# A minibinder for an archaeal ASCH domain-containing protein

The starting design is a 70-residue, four-helix minibinder that sits against a surface made mostly of loops on its target, an ASCH domain-containing protein from Archaea.

Target sequence: MKALSLKQPWADLIVQGKKIIETRKWRTNFRGEFYIHASKSFDKKNCESFGIKNPVTGALIGKVELVNVKEYKNKKEFDEDYRKHFAKNFVRYGYLLRNIKRINPVPYKGKLNFFEVKTKHLNSV

Starting binder: MTLLERIEAVQNGEMSAEEFMKYLRRRVKATGDARKVIKKLFKAYEDGEQEEFDEKLDELLEMELKKEQQ

Structure prediction before any mutation:
């Protein structure tokens, strides 16, 4: 199963169901379920702003489904979705997310972009 | 696959960043400005800096596209 890494608090906002669009510079043809990974580094200022004092980091924290990719034509169109993605810097694409599931945190090293997860503990043999 | 095609595959989610960086390390020799961009790309990858990685990958793509225009 694929995973995608985000800094906190953005990873928590996804698994809470508040952030339903992940913003990226590039489109993707991938659709389906993937793990939300909380990266080892985190955004301290924004964690404080969202009341997250001790964020989970360096771990898989949930699962979600990528159902579609939205293209933003300009910053105005991008900012209209702010309450769905929480991003201030304009990027071209939004990954529309559904079917959020929390999991108990599983320590795991993150990688850039979508990456494959090999988790014996998460997958029944 | 060309370097250009591999960059596009990464940006389109068809190739992992890890697989691409292994290819870049072993198969691509670069000089001048291209080497500088590639060094920054490796640093961004090793540091886990997604935005810097995306930016440098786009810079490398533009350099490859200019080669195709000749």
């Amino acid at each position: 199963m694929k995973a995608l890494s985000l800094k906190q608090p953005w990873a928590d906002l996804i698994v809470q169901g508040k952030k339903i669009i992940e913003t990226r510079k590039w489109r993707t043809n991938f659709r389906g379920e993937f793990y939300i990974h909380a990266s080892k580094s985190f955004d301290k200022k924004n964690c404080e702003s969202f009341g997250i004092k001790n964020p989970v980091t360096g771990a898989l924290i949930g699962k979600v489904e990528l159902v579609n990719v939205k293209e933003y034509k300009n910053k105005k169109e991008f900012d209209e979705d702010y309450r769905k993605h929480f991003a201030k810097n304009f990027v071209r694409y939004g990954y529309l997310l559904r079917n959020i599931k929390r999991i108990n945190p599983v320590p795991y090293k993150g990688k850039l972009n979508f990456f494959e997860v090999k988790t014996k503990h998460l997958n029944s043999v | 696959m060309t370097l250009l095609e591999r960059i596009e595959a990464v940006q389109n989610g068809e190739m992992s960043a890890e697989e691409f960086m292994k290819y870049l390390r072993r198969r691509v020799k670069a000089t001048g400005d291209a080497r500088k961009v590639i060094k920054k790309l490796f640093k961004a990858y090793e540091d886990g800096e997604q935005e810097e990685f995306d930016e440098k990958l786009d810079e490398l793509l533009e350099m490859e596209l200019k080669k195709e225009q000749q």

All structures here are predicted, and each effect on binding is judged by computation from the modelled interface, not measured.

The binder's Ala17, Tyr45, Gln50 and Phe53 gather around target Leu112, with Gln50 also hydrogen-bonding to target Arg24 and Asn113. Binder Gln11, Asp54 and Asp58 lie against target Trp26. Salt bridges join binder Glu18, Glu49 and Asp58 to target Lys111, Lys7 and Lys25, respectively. Each mutant is made from, and compared with, the best design so far, called the parent. All mutations are in the binder.

## Gly48 to Ser and Phe53 to Tyr

Changing Gly48 to Ser and Phe53 to Tyr is computed to be unfavorable. In the parent, Phe53 rests on target Leu112, which the loop residue Gly48 only grazes. The mutant cannot be placed reliably on the target. A hydroxyl may suit this nonpolar contact poorly, or the loop may need glycine's flexibility.

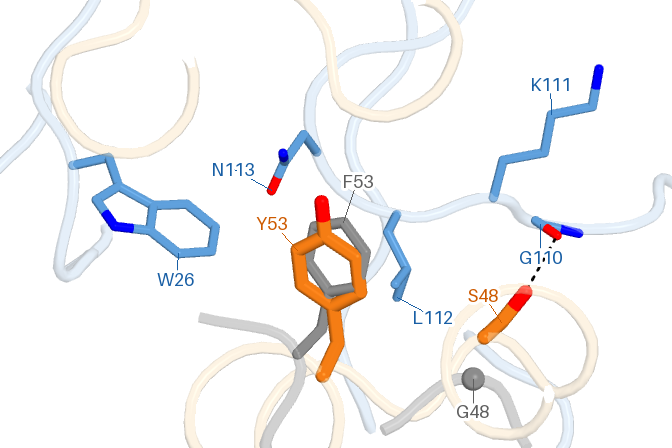
Gly48 to Ser and Phe53 to Tyr near target Trp26, Lys111 and Leu112, with old side chains gray, new ones orange and target residues blue. Only one of the repeated predictions is pictured each time, with dashes for its possible hydrogen bonds; the text goes by what most predictions agree on, which may be fewer bonds.

## Ala17 to Phe and Gln50 to Asn

Ala17 to Phe with Gln50 to Asn is also computed to be unfavorable. Both parent residues touch target Leu112, and the mutant's binding mode is uncertain. Phenylalanine may crowd the leucine, while the shorter asparagine may fall short of glutamine's hydrogen-bond partners.

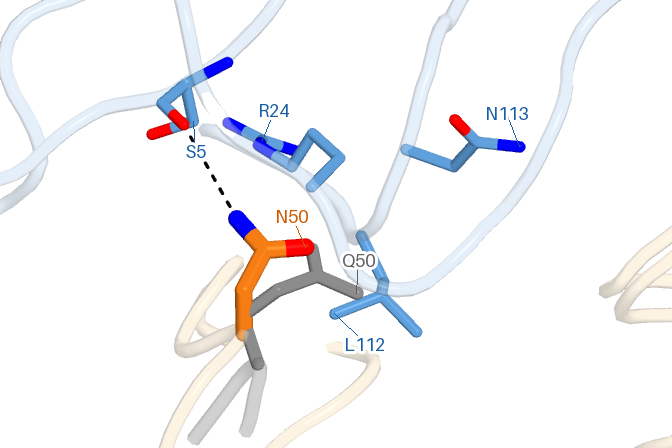
Gln50 to Asn, with target Arg24, Leu112 and Asn113.

## Gln11 to Lys and Glu55 to Asp

Together, Gln11 to Lys and Glu55 to Asp are computed to be neutral, and the parent is retained. Lysine lies on target Trp26 as glutamine does. Asp55 forms a salt bridge with target Lys25, which Glu55 scarcely reaches, but binder Asp54 loses its packing against that lysine. Gain and loss may cancel.

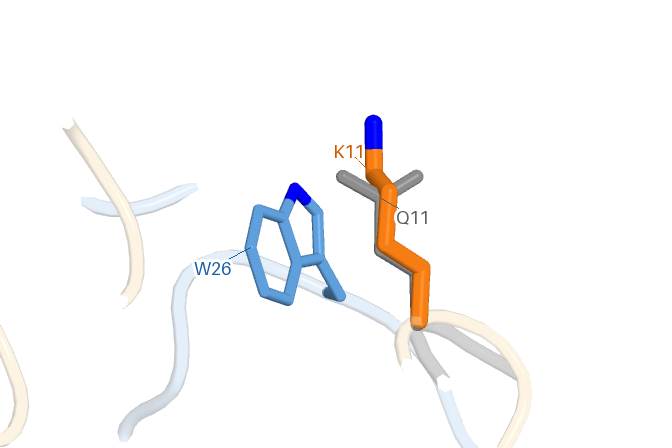
Gln11 to Lys beside target Trp26.

## Gln50 to Glu and Phe53 to Pro

The mutant carrying Gln50 to Glu and Phe53 to Pro is computed to be strongly unfavorable. No dependable complex emerges. Glutamate lacks the amide donor that Gln50 can offer target Asn113, and proline removes the ring beside target Leu112 and may distort helix 4. Either could account for the result.

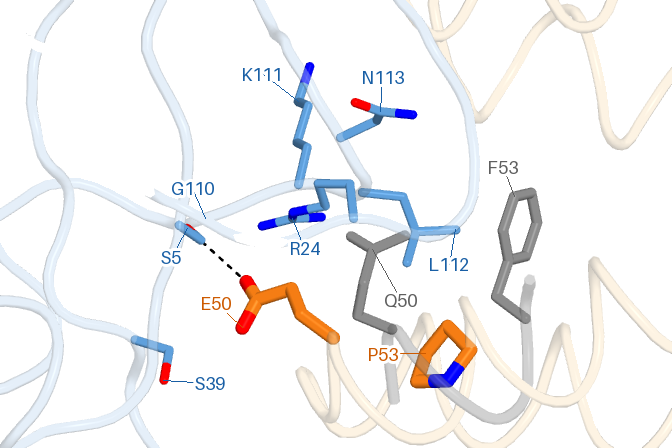
Gln50 to Glu and Phe53 to Pro, with target Arg24, Leu112 and Asn113.

## Gln11 to Leu

On its own, Gln11 to Leu is computed to be unfavorable. The glutamine, in helix 1, lies against target Trp26, whereas the mutant has no trustworthy placement. Leucine might seem a natural partner for an indole ring, but hydrophobicity alone appears insufficient here.

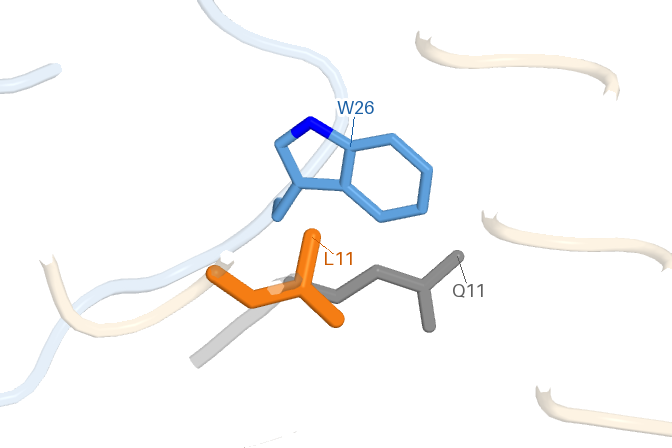
Gln11 to Leu beside target Trp26.

## Gly13 to Asp

Gly13 to Asp is computed to be strongly favorable, and this mutant becomes the parent. The glycine, in the loop after helix 1, only brushes target Arg27. Aspartate packs against target Thr28 and hydrogen-bonds to it, so a nearly idle position apparently becomes a polar anchor. Its charge may also suit this basic stretch of the target.

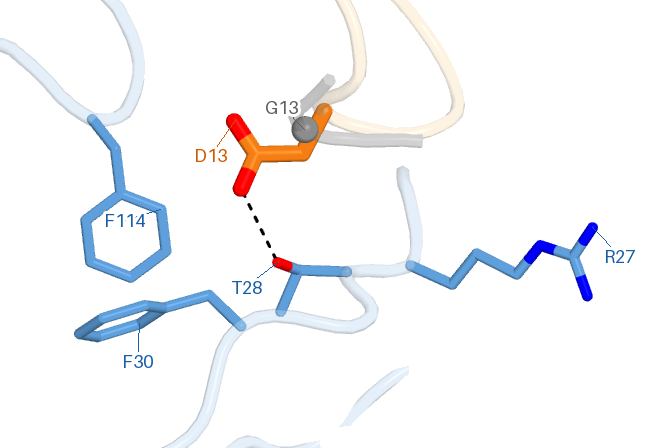
Gly13 to Asp, with target Arg27, Thr28, Phe30 and Phe114.

## Asp58 to Glu

Lengthening Asp58 to Glu is computed to be strongly unfavorable. The salt bridge from this helix 4 position to target Lys25 survives, but the packing against target Trp26 does not. The shorter acid seems to serve both partners at once, so conserving charge is not enough.

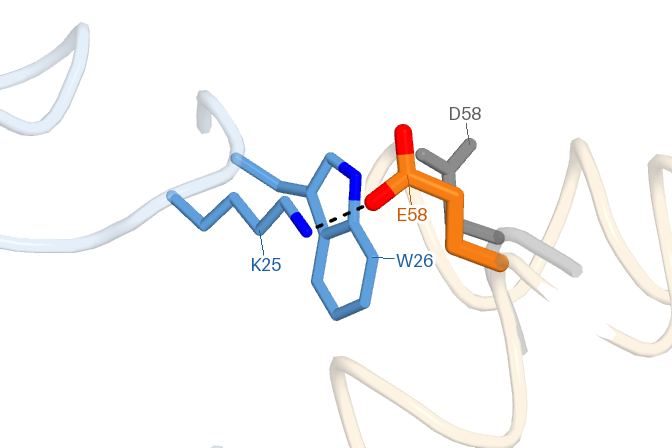
Asp58 to Glu, with target Lys25 and Trp26.

## Gln11 to Lys

Made alone in the current parent, Gln11 to Lys is computed to be strongly unfavorable. Lysine still meets target Trp26, but binder Asp13 no longer packs against target Thr28, nor binder Asp54 against target Lys25. The earlier, neutral mutant had no Asp13 contact to disturb and carried a possibly compensating Asp55, which may explain the difference.

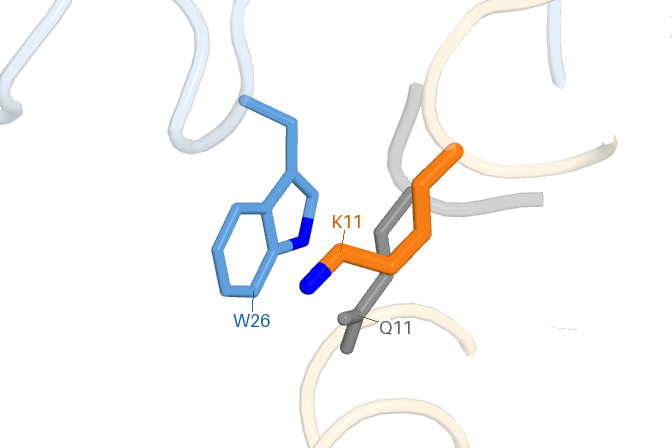
Gln11 to Lys, shown with target Trp26.

## Asp13 to Ala

Trimming Asp13 to Ala is computed to be strongly unfavorable. The hydrogen bond and packing with target Thr28 give way to glancing contacts with that residue and target Phe114. This suggests that aspartate's benefit comes from its carboxylate rather than from simply replacing a flexible glycine.

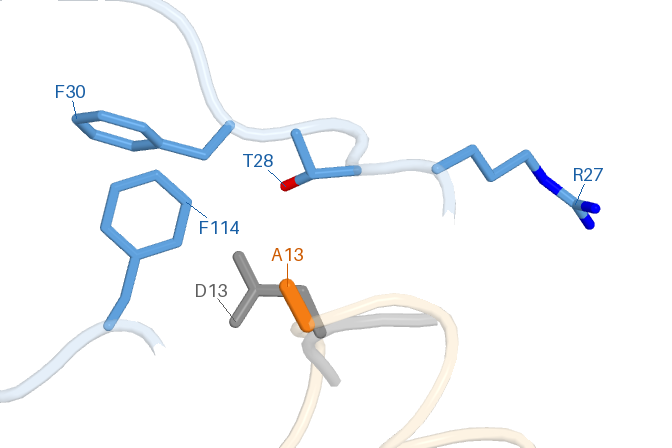
Asp13 to Ala, with target Arg27, Thr28, Phe30 and Phe114.

## Glu49 to Asp and Asp54 to Ser

For Glu49 to Asp with Asp54 to Ser, the computed effect is strongly unfavorable. The shorter Asp49 loses the salt bridge to target Lys7. In this parent, Asp54 touches target Lys25 and Trp26 and hydrogen-bonds to the latter; serine keeps only the Trp26 packing. Binder Asp13 also loses its packing with target Thr28, and binder Gln50 its bond to target Arg24. A new hydrogen bond from binder Glu14 to target Asn29 evidently cannot compensate.

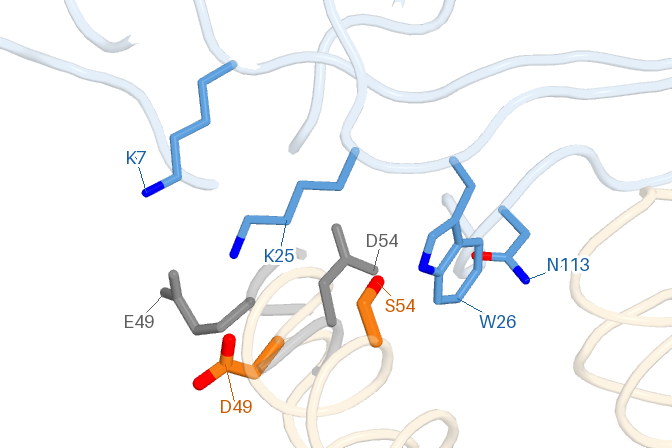
Glu49 to Asp and Asp54 to Ser, with target Lys7, Lys25 and Trp26.

## Gln11 to Arg and Asp54 to Tyr

Combining Gln11 to Arg with Asp54 to Tyr is computed to be strongly unfavorable. Both parent residues contact target Trp26, and the mutant's position is too uncertain to assign new contacts. The larger side chains may leave the tryptophan too little room.

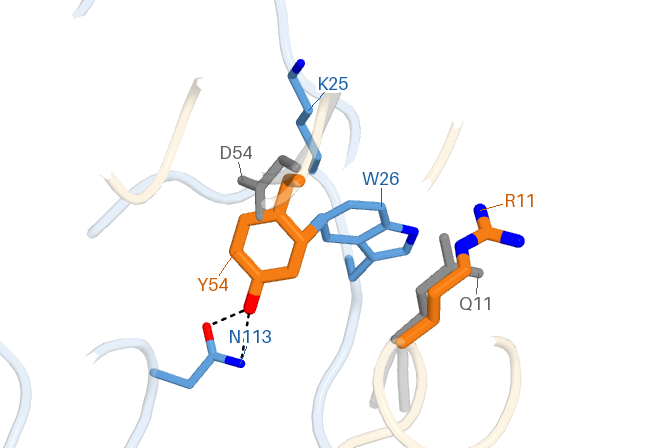
Gln11 to Arg and Asp54 to Tyr, with target Lys25, Trp26 and Asn113.

## Asn12 to Ser and Tyr45 to Glu

Asn12 to Ser with Tyr45 to Glu is computed to be favorable, and both pass into the new parent. Serine gives up asparagine's hydrogen bond to target Arg27, and the glutamate, in helix 3, only skims target Leu112 where tyrosine packs against it. Binder Gln50 also loses its bond to target Arg24. These contacts do not explain the gain, and neither mutation can be credited alone.

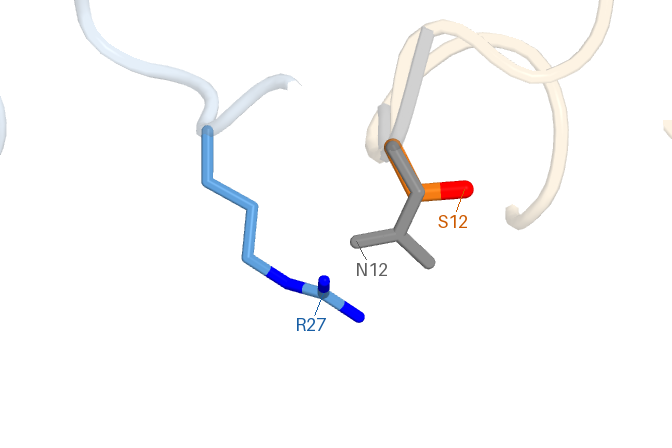
Asn12 to Ser beside target Arg27.

## Gln11 to Gly and Glu49 to Tyr

The pairing of Gln11 to Gly and Glu49 to Tyr is computed to be strongly unfavorable. Glycine hardly reaches target Trp26, and tyrosine cannot form the salt bridge to target Lys7. Binder Glu45 settles onto target Leu112, but binder Asp13, Ala17 and Glu18 lose packing with target Thr28, Asn113 and Lys111, respectively, suggesting a wider loosening.

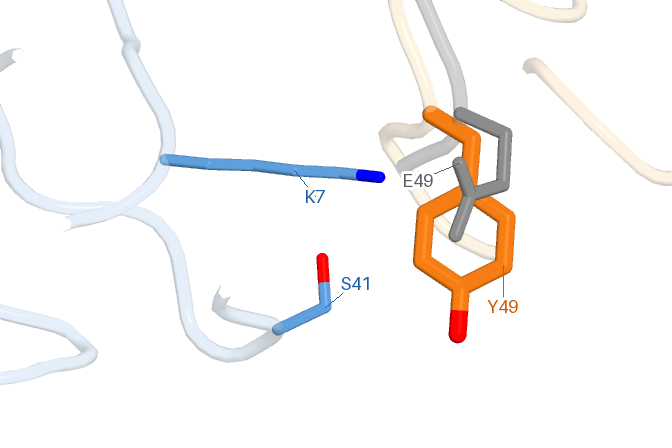
Glu49 to Tyr, with target Lys7 and Ser41.

## Glu14 to Asp and Gln50 to Met

With Glu14 to Asp and Gln50 to Met, the computed outcome is strongly unfavorable, and no clear binding mode remains. Glu14 is only marginally in contact with target Asn29, whereas Gln50 hydrogen-bonds to target Asn113, including its backbone. Methionine's inability to replace those bonds is the likelier cause, though it is not tested alone.

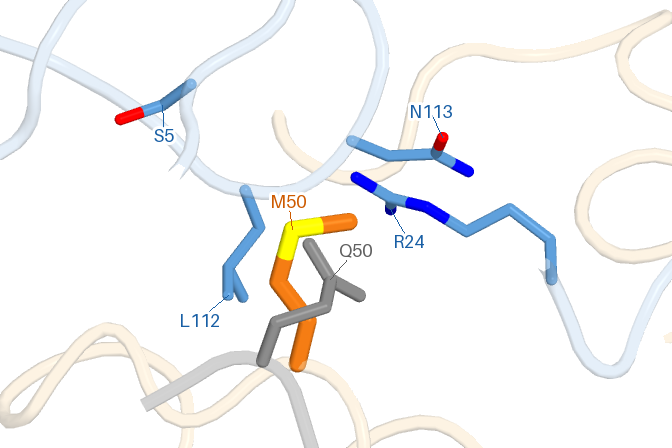
Gln50 to Met, with target Arg24, Leu112 and Asn113.

## Ala17 to Gln and Ala44 to Val

Enlarging Ala17 to Gln and Ala44 to Val is computed to be strongly unfavorable. Ala17, in helix 2, fits against target Leu112 and Asn113, and Ala44 lies just within reach of the leucine. The mutant cannot be positioned with confidence, perhaps because added bulk fills the space this target loop occupies.

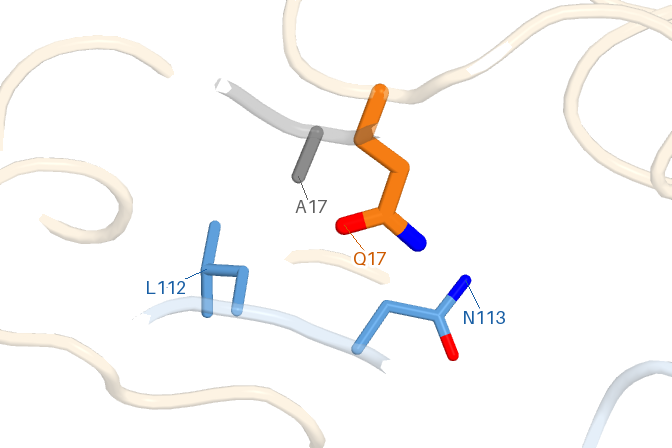
Ala17 to Gln, with target Leu112 and Asn113.

## Glu49 to Val and Asp54 to Glu

Glu49 to Val with Asp54 to Glu is computed to be unfavorable. Valine forfeits the salt bridge to target Lys7, while Glu54 lies against target Lys25 and Trp26 without aspartate's hydrogen bond. New packing of binder Glu45 with target Leu112 and binder Phe53 with target Trp26 seems not to repay these polar losses.

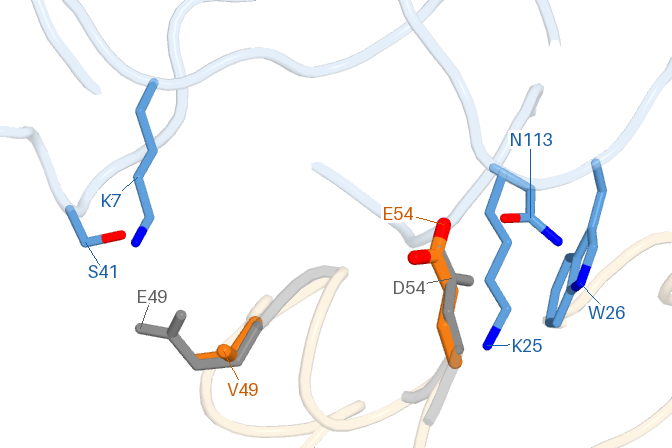
Glu49 to Val and Asp54 to Glu, with target Lys7, Lys25 and Trp26.

## What the target asks of a binder

The best design carries Asn12 to Ser, Gly13 to Asp and Tyr45 to Glu. Its interface is confidently predicted and is computed to be far more favorable than the starting one.

Final binder: MTLLERIEAVQSDEMSAEEFMKYLRRRVKATGDARKVIKKLFKAEEDGEQEEFDEKLDELLEMELKKEQQ

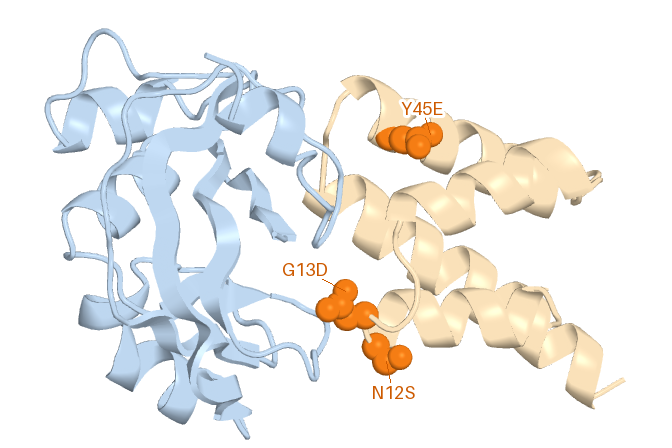
The final complex, with the target pale blue, the binder pale orange and the side chains of binder Ser12, Asp13 and Glu45 as orange spheres.

The predictions favor a binder that holds target Leu112 and Trp26 and meets the surrounding lysines with acids. Around target Leu112 and Asn113, they favor a small Ala17, a nonpolar ring at Phe53 and the hydrogen-bonding amide of Gln50, although these preferences rest on paired mutations. At target Trp26, they favor Gln11 and the short acids Asp54 and Asp58, the last also pairing with target Lys25. The longer acids Glu49 and Glu18 reach target Lys7 and Lys111, though Glu18 is never varied. The best-supported gain is binder Asp13, hydrogen-bonded to target Thr28.

The predictions argue against added bulk at binder position 17, proline in helix 4, and nonpolar replacements for polar interface residues. Even swaps between Asp and Glu deserve caution, because this surface appears to select for side-chain length as well as charge.